# Mutating an antibody Fv against an acyl carrier protein

The antibody covered an acid-rich surface of helices and loops on an acyl carrier protein from Eutetramitia (the sequence may be just one domain). Structures and binding changes all came from computer prediction, with nothing measured at the bench.

Target: MFFRALLTKPLTFKSAATTFIQRPSFIARYYSVAAQGSFLSRDEVTERIINVLKKHEKVDPTKVSASSHFVNDLGLDSLDSTEVVMEVENEFGIEIPDEEAFKLQSVEDCIKYISSNPMAK

Starting Fv: VH: QVQLQQPGADLVRPGVSVKLSCKASGYTFTDSSINWVKQRPGQGLEWIGMIQPVNDLIRLSQKFKDKATLTVDKSSSTAYMQLSSPTSEDSAVYYCARAPYFQLELDYWGQGTLVTVSA VL: DIVLTQSPASLTVSLGQRATISCRASKSVQLRRMKLLEWYQQKPGQPPKLLIYRASKLQSGIPARFSGSGSRTDFTLTINPVEADDVATYYCQQSASEPRTFGGGTKLEIK

Backbone model:
């Protein structure tokens, strides 16, 4: 269970700040996201995703930026874009549900998804 | 409602190039690729290639590299396939079908154009 | 090119029975965990109609008596129960490798 740095960010509850405790324990023993990890920094995620894109055989590495759209900016087709998203999955050691994977249409979309995913390694 | 409109038939003399049309309506033309599929009478389906209207990216089956030319006119939401130097082997129904970007399935098809290359 | 082999080439079933159509690919059509195999129905004089995508997902507007399953190289379309409207030729198609390829088709008839 992590309570570490996570607490400084989402825990902007001041008021009773000490909310509790009271259960912690169940929250402490339970809280909702079973496999809690530390979130990767956005800078690290950005660097690693850009590297994944630059290595892809159909991608011109000089066109890759944190905002590049797979189709409009990188000239990929749907199969290429699907391959890129699957390579991002592999890089960060996660599985992206199909419904979420199809929404990832740019480097920035991937950065946002991975940075908000506590399971990303 | 999505429609891909194709002329029903085209009679073609050997060696005279023919340009088949596929007019799209009911969706934003640049949001999907257009794929072309060949079917000879009584036979199966064969993928020719596809074009992405948003960026003019073309993928062709190697078999059709020197036979088919794919283009689009975005202003009329129309895709075209030109068959060069037709022979009797090119007599078939030719379908256009769309695939939304980031989804690979061919979800809507035109009615097909029957091309007959006279001997 | 990935060759898709369908079996049987034709099959005859009674109304209300179950029909099972197989599609075998010469190489995996699975891109990591995505199963890039589609099923289409084609009636005489009509274009193909999408039934199933990504091996098992039912296209909008298609009756739930159609279902798909399989992985990697072995895929199945099941129609249960078969109805008169199902008389058609069924094709599998892979989109995992260029060029896209189709199976040879399976003709379904009602006895």
């Amino acid at each position: 269970m992590f309570f570490r740095a996570l607490l400084t960010k989402p825990l902007t509850f001041k008021s009773a700040a000490t909310t509790f405790i009271q259960r912690p324990s169940f929250i402490a023993r339970y809280y909702s996201v079973a496999a809690q990890g530390s979130f990767l920094s956005r800078d690290e995620v950005t660097e690693r995703i850009i590297n994944v894109l630059k290595k892809h055989e159909k991608v011109d590495p000089t066109k890759v930026s944190a905002s590049s759209h797979f189709v409009n900016d990188l000239g990929l087709d749907s199969l290429d874009s699907t391959e890129v998203v699957m390579e991002v999955e592999n890089e960060f050691g996660i599985e992206i549900p199909d419904e979420e994977a199809f929404k990832l249409q740019s480097v920035e979309d991937c950065i946002k998804y991975i940075s908000s995913n506590p399971m990303a390694k | 409602q999505v429609q891909l409109q194709q002329p029903g038939a085209d009679l073609v003399r050997p060696g005279v190039s023919v340009k088949l049309s596929c007019k799209a309506s009911g969706y934003t033309f640049t949001d999907s690729s257009i794929n072309w599929v060949k079917q000879r009478p009584g036979q199966g389906l064969e993928w020719i290639g596809m074009i992405q209207p948003v960026n003019d990216l073309i993928r062709l089956s190697q078999k059709f590299k020197d036979k088919a030319t794919l283009t689009v006119d975005k202003s009329s939401s129309t895709a075209y396939m030109q068959l060069s130097s037709p022979t009797s082997e090119d007599s078939a129904v030719y379908y256009c079908a769309r695939a939304p970007y980031f989804q690979l399935e061919l979800d809507y098809w035109g009615q097909g154009t029957l091309v007959t290359v006279s001997a | 090119d990935i060759v898709l082999t369908q079996s049987p080439a034709s099959l005859t079933v009674s109304l209300g029975q179950r029909a099972t159509i197989s599609c075998r690919a010469s190489k995996s059509v699975q891109l990591r965990r995505m199963k890039l195999l589609e099923w289409y129905q084609q009636k005489p004089g009509q274009p193909p109609k999408l039934l199933i995508y990504r091996a098992s997902k039912l296209q909008s507007g298609i009756p739930a008596r159609f279902s798909g399953s399989g992985s990697r190289t072995d895929f199945t379309l099941t129609i249960n129960p078969v109805e008169a409207d199902d008389v058609a030729t069924y094709y599998c198609q892979q989109s995992a490798s260029e060029p896209r390829t189709f199976g040879g088709g399976t003709k379904l008839e009602i006895k």

Numbering runs sequentially along each chain, not by an antibody scheme. Each variant was built on and compared with the incumbent, the best design up to that point.

## 1. Heavy-chain Y101→F / light-chain R32→Y

Heavy-chain Y101 grazed target S78, while light-chain R32 lay against target M86 and N90 and hydrogen-bonded to the M86 backbone. Engineered into the incumbent, the pair was predicted to preserve binding, and was not kept.

The phenylalanine settled against target V71 and S78. The tyrosine lost the hydrogen bond but added target E87, so gains and losses may have cancelled.

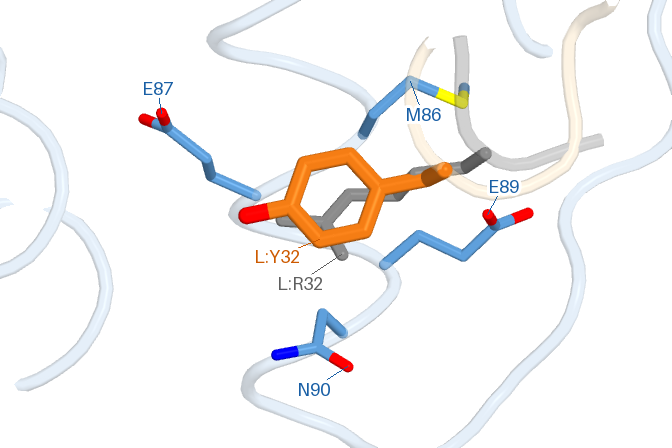
Light-chain R32→Y near target M86, E87, E89 and N90, with the old side chain gray, the new one orange and target residues blue. Dashes in these pictures mark polar contacts in a single prediction; the text follows the consensus of the predictions, so the two can differ.

## 2. Light-chain R54→E / S95→D

Light-chain R54 formed a salt bridge with target D98 and touched target F102; light-chain S95 brushed target L79. After these mutations, the Fv was expected to bind more loosely.

The glutamate put a negative charge beside target D98, and the pose shifted. The aspartate still only brushed target L79, making repulsion in place of the salt bridge the likelier cause.

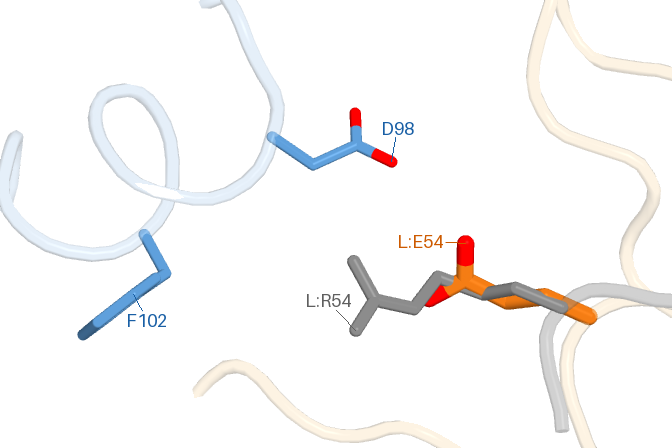
Light-chain R54→E with target D98 and F102.

## 3. Light-chain L31→V / S97→I

Light-chain L31 rested on target T82, E83 and M86, and light-chain S97 skimmed target L79. All told, this variant was predicted to bind more weakly.

The valine reached only target M86, and the isoleucine made no stable contact. Valine was probably too short to span that stretch of helix.

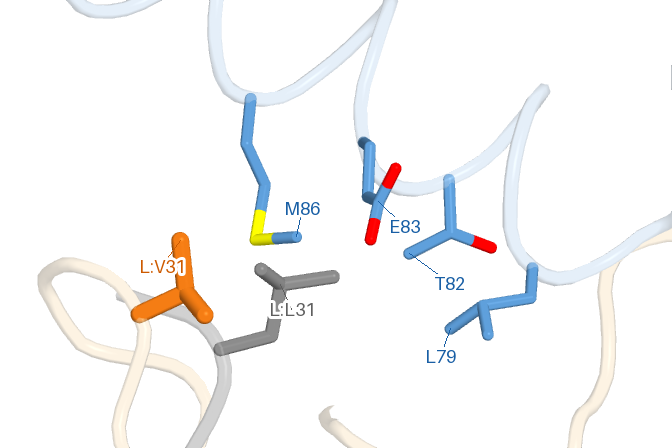
Light-chain L31→V with target L79, T82, E83 and M86.

## 4. Heavy-chain L57→N / light-chain R32→K

Heavy-chain L57 leaned on target D77; light-chain R32 contacted target M86 and N90. For this variant, predicted binding deteriorated sharply.

The asparagine hydrogen-bonded to the target G75 backbone instead. The lysine traded the M86 backbone bond for a salt bridge to target E89 and a hydrogen bond to N90, while light-chain L31 left target T82. The new polar bonds apparently could not replace the lost packing.

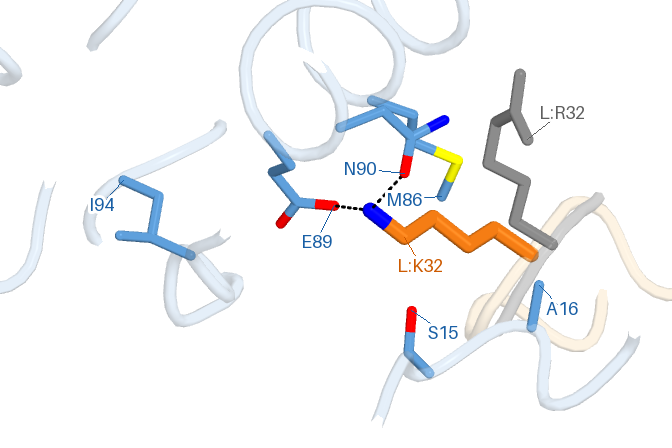
Light-chain R32→K near target M86, E89 and N90, with the old binder superimposed on the new pose.

## 5. Heavy-chain F102→R / light-chain R32→T

Heavy-chain F102 nestled against target V71, S81 and Q105, its backbone bonded to S78. Light-chain R32 met target M86 and N90. Introduced into the incumbent, the mutations loosened computed binding.

The new arginine hydrogen-bonded to target T82 and the A101 and L104 backbones but gave up V71 and Q105. The threonine retained only target M86. Burying a charge in place of a ring may have been costly, as may shortening the light-chain residue.

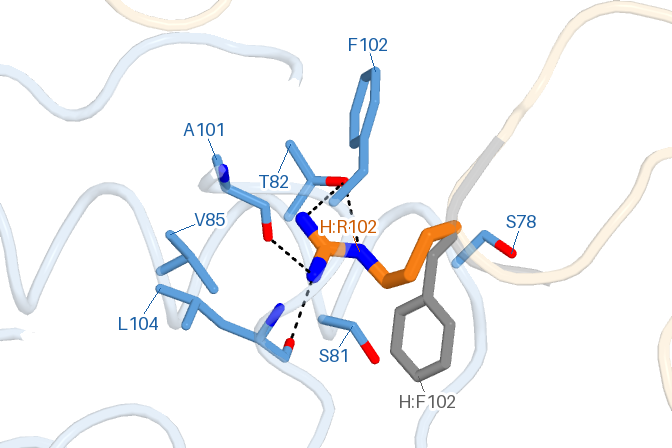
Heavy-chain F102→R among target S78, S81, T82, A101, F102 and L104.

## 6. Heavy-chain Y101→N / light-chain A96→S

Heavy-chain Y101 and light-chain A96 made only glancing contact, with target S78 and L79 respectively. After the swap, the Fv was predicted to bind tighter, and this became the incumbent.

Both replacements stayed peripheral, but the backbone of heavy-chain Q103 gained a hydrogen bond to target S78. Removing the ring may have let CDR-H3 settle, although neither mutation was tried alone.

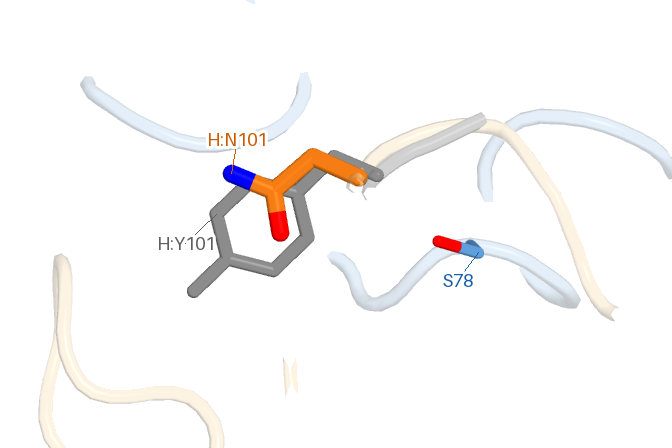
Heavy-chain Y101→N beside target S78.

## 7. Heavy-chain A99→L / N101→L

Heavy-chain A99 had no stable target contact, and heavy-chain N101 grazed target S78. Overall, the variant was predicted to bind more strongly, so both leucines were carried forward.

Each brushed target S78, with heavy-chain L101 also skimming V71, and heavy-chain L104 gained contact with target T82. The benefit plausibly came from better seating of the loop.

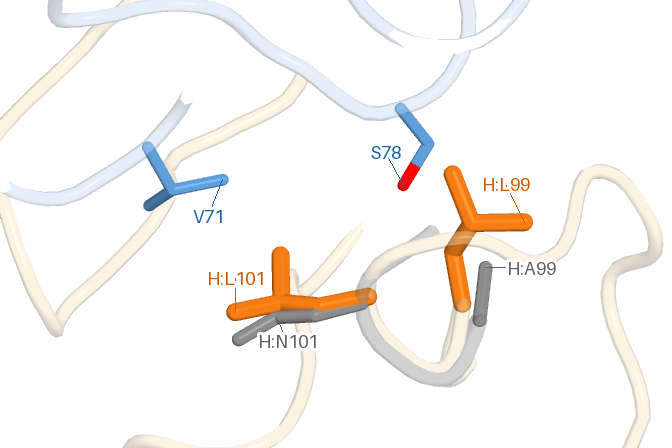
Heavy-chain A99→L / N101→L near target V71 and S78.

## 8. Light-chain L31→H / M34→L

Light-chain L31 covered target T82, E83 and M86; light-chain M34 stretched across target T82, M86, D98 and F102. For this variant, computed binding deteriorated.

The histidine kept only target E83 and the leucine only M86. A polar ring and a shorter, branched chain seemed to fit this partly hydrophobic patch less well.

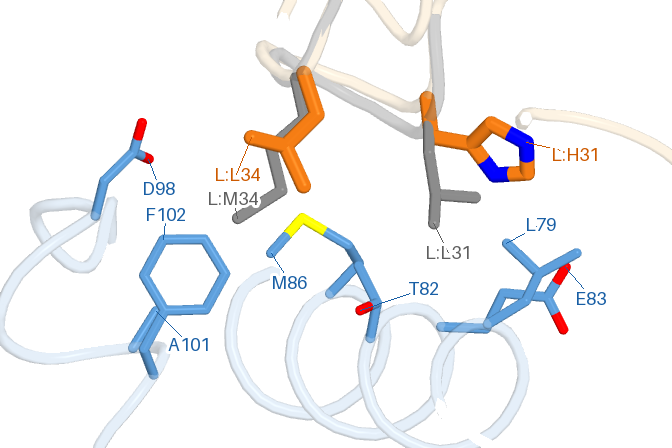
Light-chain L31→H / M34→L with target T82, E83, M86, D98 and F102.

## 9. Heavy-chain L101→Y / light-chain S97→Y

Heavy-chain L101 lightly touched target V71 and S78, as light-chain S97 did target L79. Built into the incumbent, the two tyrosines were predicted to loosen binding.

The light-chain tyrosine found no lasting partner. The heavy-chain one engaged target V71 and S78, but neighbouring heavy-chain F102 lost target H69, F70 and V71, suggesting that the rings competed for space.

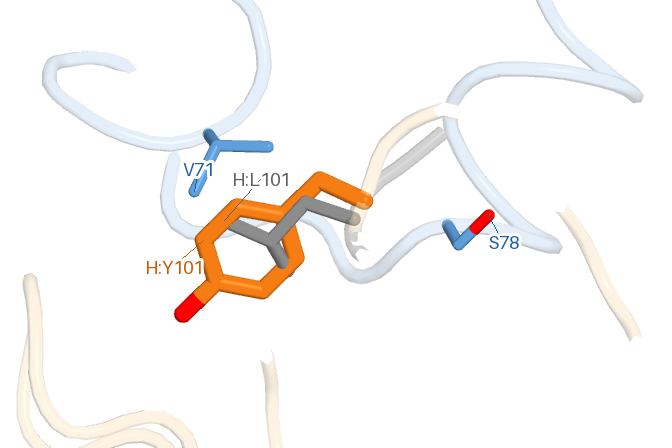
Heavy-chain L101→Y beside target V71 and S78.

## 10. Light-chain L31→W / R33→Y

Light-chain L31 sat on target T82, E83 and M86. Light-chain R33 salt-bridged target E89, touched E95 and hydrogen-bonded to the I96 backbone. After these mutations, the Fv was expected to bind more loosely.

The tryptophan added target L79, but light-chain R32 and M34 both lost target M86. The tyrosine touched target E89 and E95 without either polar bond. Crowding, the lost charge or both could have been responsible.

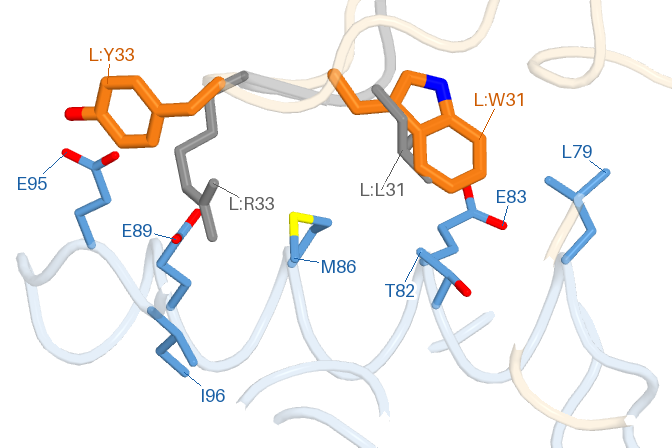
Light-chain L31→W / R33→Y with target L79, T82, E83, M86, E89, E95 and I96.

## 11. Heavy-chain Q52→T / light-chain M34→K

Heavy-chain Q52 hydrogen-bonded to the target L76 backbone and touched D77. Light-chain M34 spanned target T82, M86, D98 and F102. Taken together, the mutations gave weaker predicted binding.

The threonine fell out of contact, presumably lacking reach. The lysine salt-bridged target D98 but lost target F102, and light-chain L31 slipped off target T82 and E83. The added charge did not appear to repay those losses.

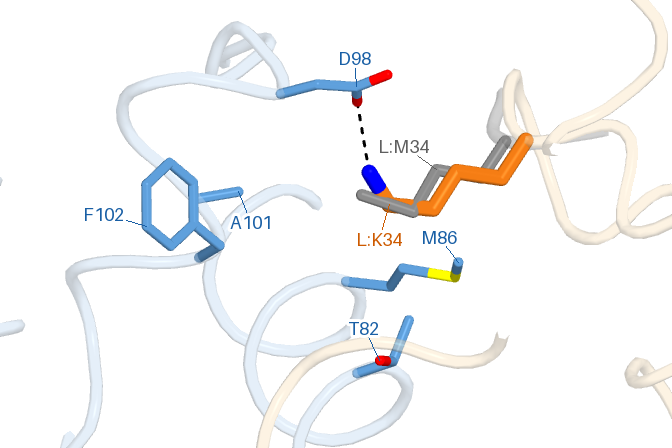
Light-chain M34→K with target T82, M86, D98 and F102.

## 12. Heavy-chain M50→Y / L101→W

Heavy-chain M50 lay against target D77, and heavy-chain L101 skimmed target V71 and S78. For this variant, modelled binding declined.

The tyrosine added a hydrogen bond to target D77, and the tryptophan engaged target S78 and Q105. However, heavy-chain F102 again lost target H69, F70 and V71, consistent with crowding by a neighbouring ring.

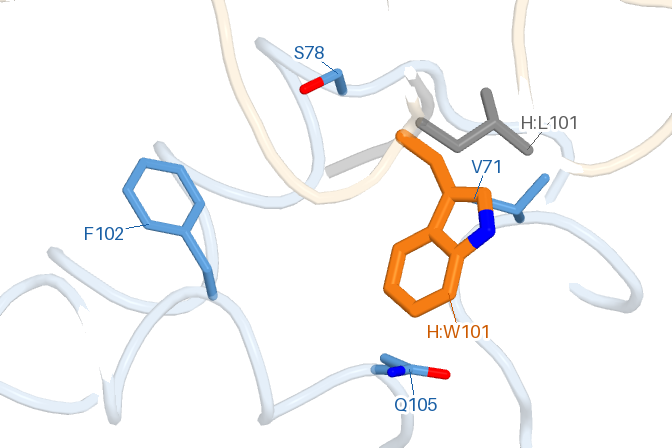
Heavy-chain L101→W near target V71, S78, F102 and Q105.

## 13. Heavy-chain S32→A / light-chain L37→V

Neither original residue contacted the target consistently. Engineered into the incumbent, the mutations left predicted binding about the same, and were dropped.

The replacements made no stable contacts either, which probably explained the indifference.

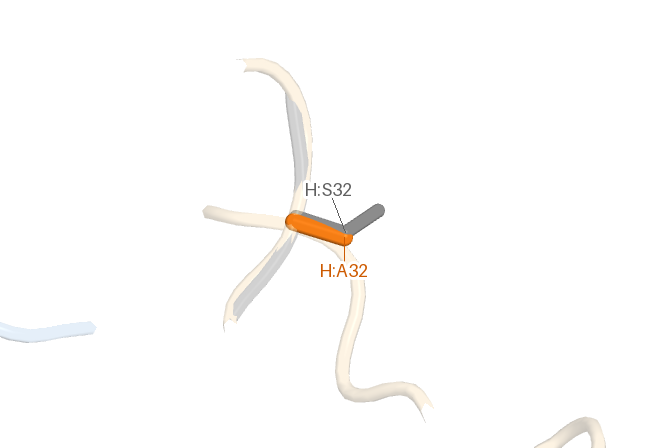
Heavy-chain S32→A, with no target residue near enough to draw.

## 14. Heavy-chain L104→I / light-chain L31→Y

Heavy-chain L104 pressed against target S78, L79 and T82, and light-chain L31 against target T82, E83 and M86. After the change, the Fv was expected to bind more loosely.

The isoleucine only grazed target L79 and T82, and heavy-chain Q103 lost its bond to target S78. The tyrosine exchanged target T82 for a hydrogen bond to E87. Despite new salt bridges elsewhere, poorer packing around target T82 seemed to dominate.

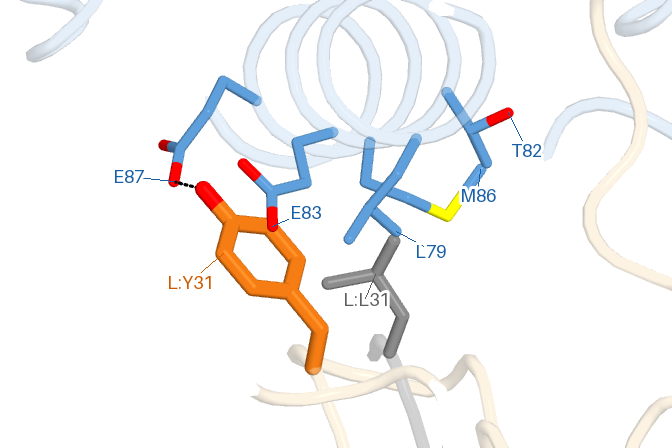
Light-chain L31→Y with target T82, E83, M86 and E87.

## 15. Heavy-chain L99→F / light-chain S95→R

Heavy-chain L99 brushed target S78, and light-chain S95 brushed target L79. All told, this variant was predicted to bind far more weakly.

Direct contacts stayed marginal and did not explain the drop. However, heavy-chain F102 and Q103 both lost their backbone bonds to target S78, so the extra bulk may have dislodged CDR-H3.

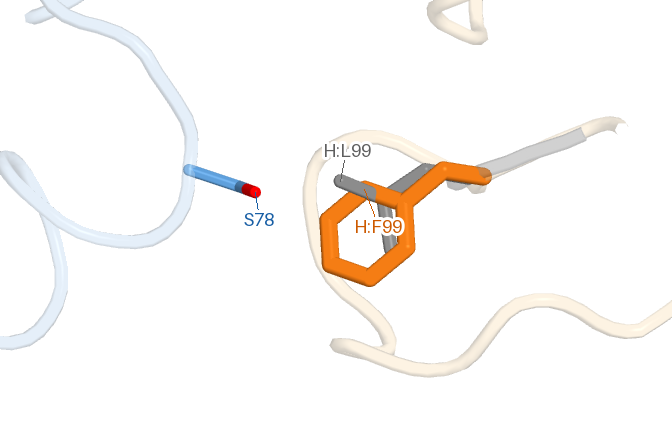
Heavy-chain L99→F beside target S78.

## What the target wants from a binder

Variant 7 was the best overall, carrying heavy-chain A99→L / Y101→L and light-chain A96→S. Its interface was confidently modelled, and its predicted binding was far better than the starting Fv's.

Final Fv: VH: QVQLQQPGADLVRPGVSVKLSCKASGYTFTDSSINWVKQRPGQGLEWIGMIQPVNDLIRLSQKFKDKATLTVDKSSSTAYMQLSSPTSEDSAVYYCARLPLFQLELDYWGQGTLVTVSA VL: DIVLTQSPASLTVSLGQRATISCRASKSVQLRRMKLLEWYQQKPGQPPKLLIYRASKLQSGIPARFSGSGSRTDFTLTINPVEADDVATYYCQQSSSEPRTFGGGTKLEIK

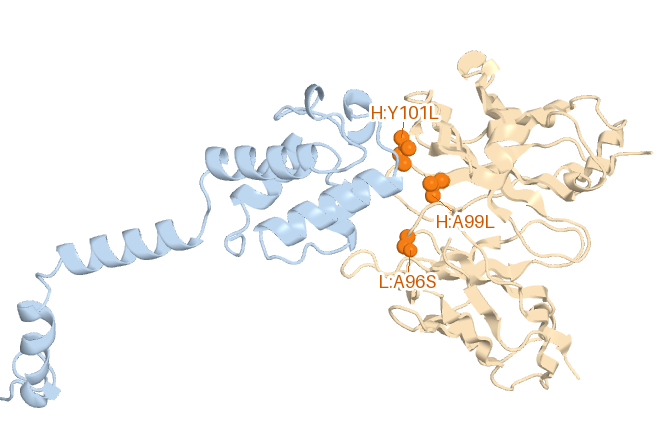
The final complex, with the target pale blue, the binder pale orange and side chains that differ from the start as orange spheres.

Because mutations came in pairs, individual preferences remain inferences. The predictions favored a well-seated CDR-H3: an aromatic heavy-chain F102 against target H69, F70 and V71, leucine at heavy-chain 104 against target L79 and T82, and backbone hydrogen bonds to target S78. Leucines at heavy-chain 99 and 101 suited that arrangement.

They also favored hydrophobic light-chain L31 and M34 over target T82 and M86, with light-chain R32, R33 and R54 pairing with target E89 and D98. Around target D77, the best design kept heavy-chain M50, the long polar Q52, L57 and the salt-bridging R59, the last of which was never varied.

On these predictions, avoid rings at heavy-chain 99 and 101, an acid facing target D98, resizing light-chain L31, and trading snug packing for extra polar bonds.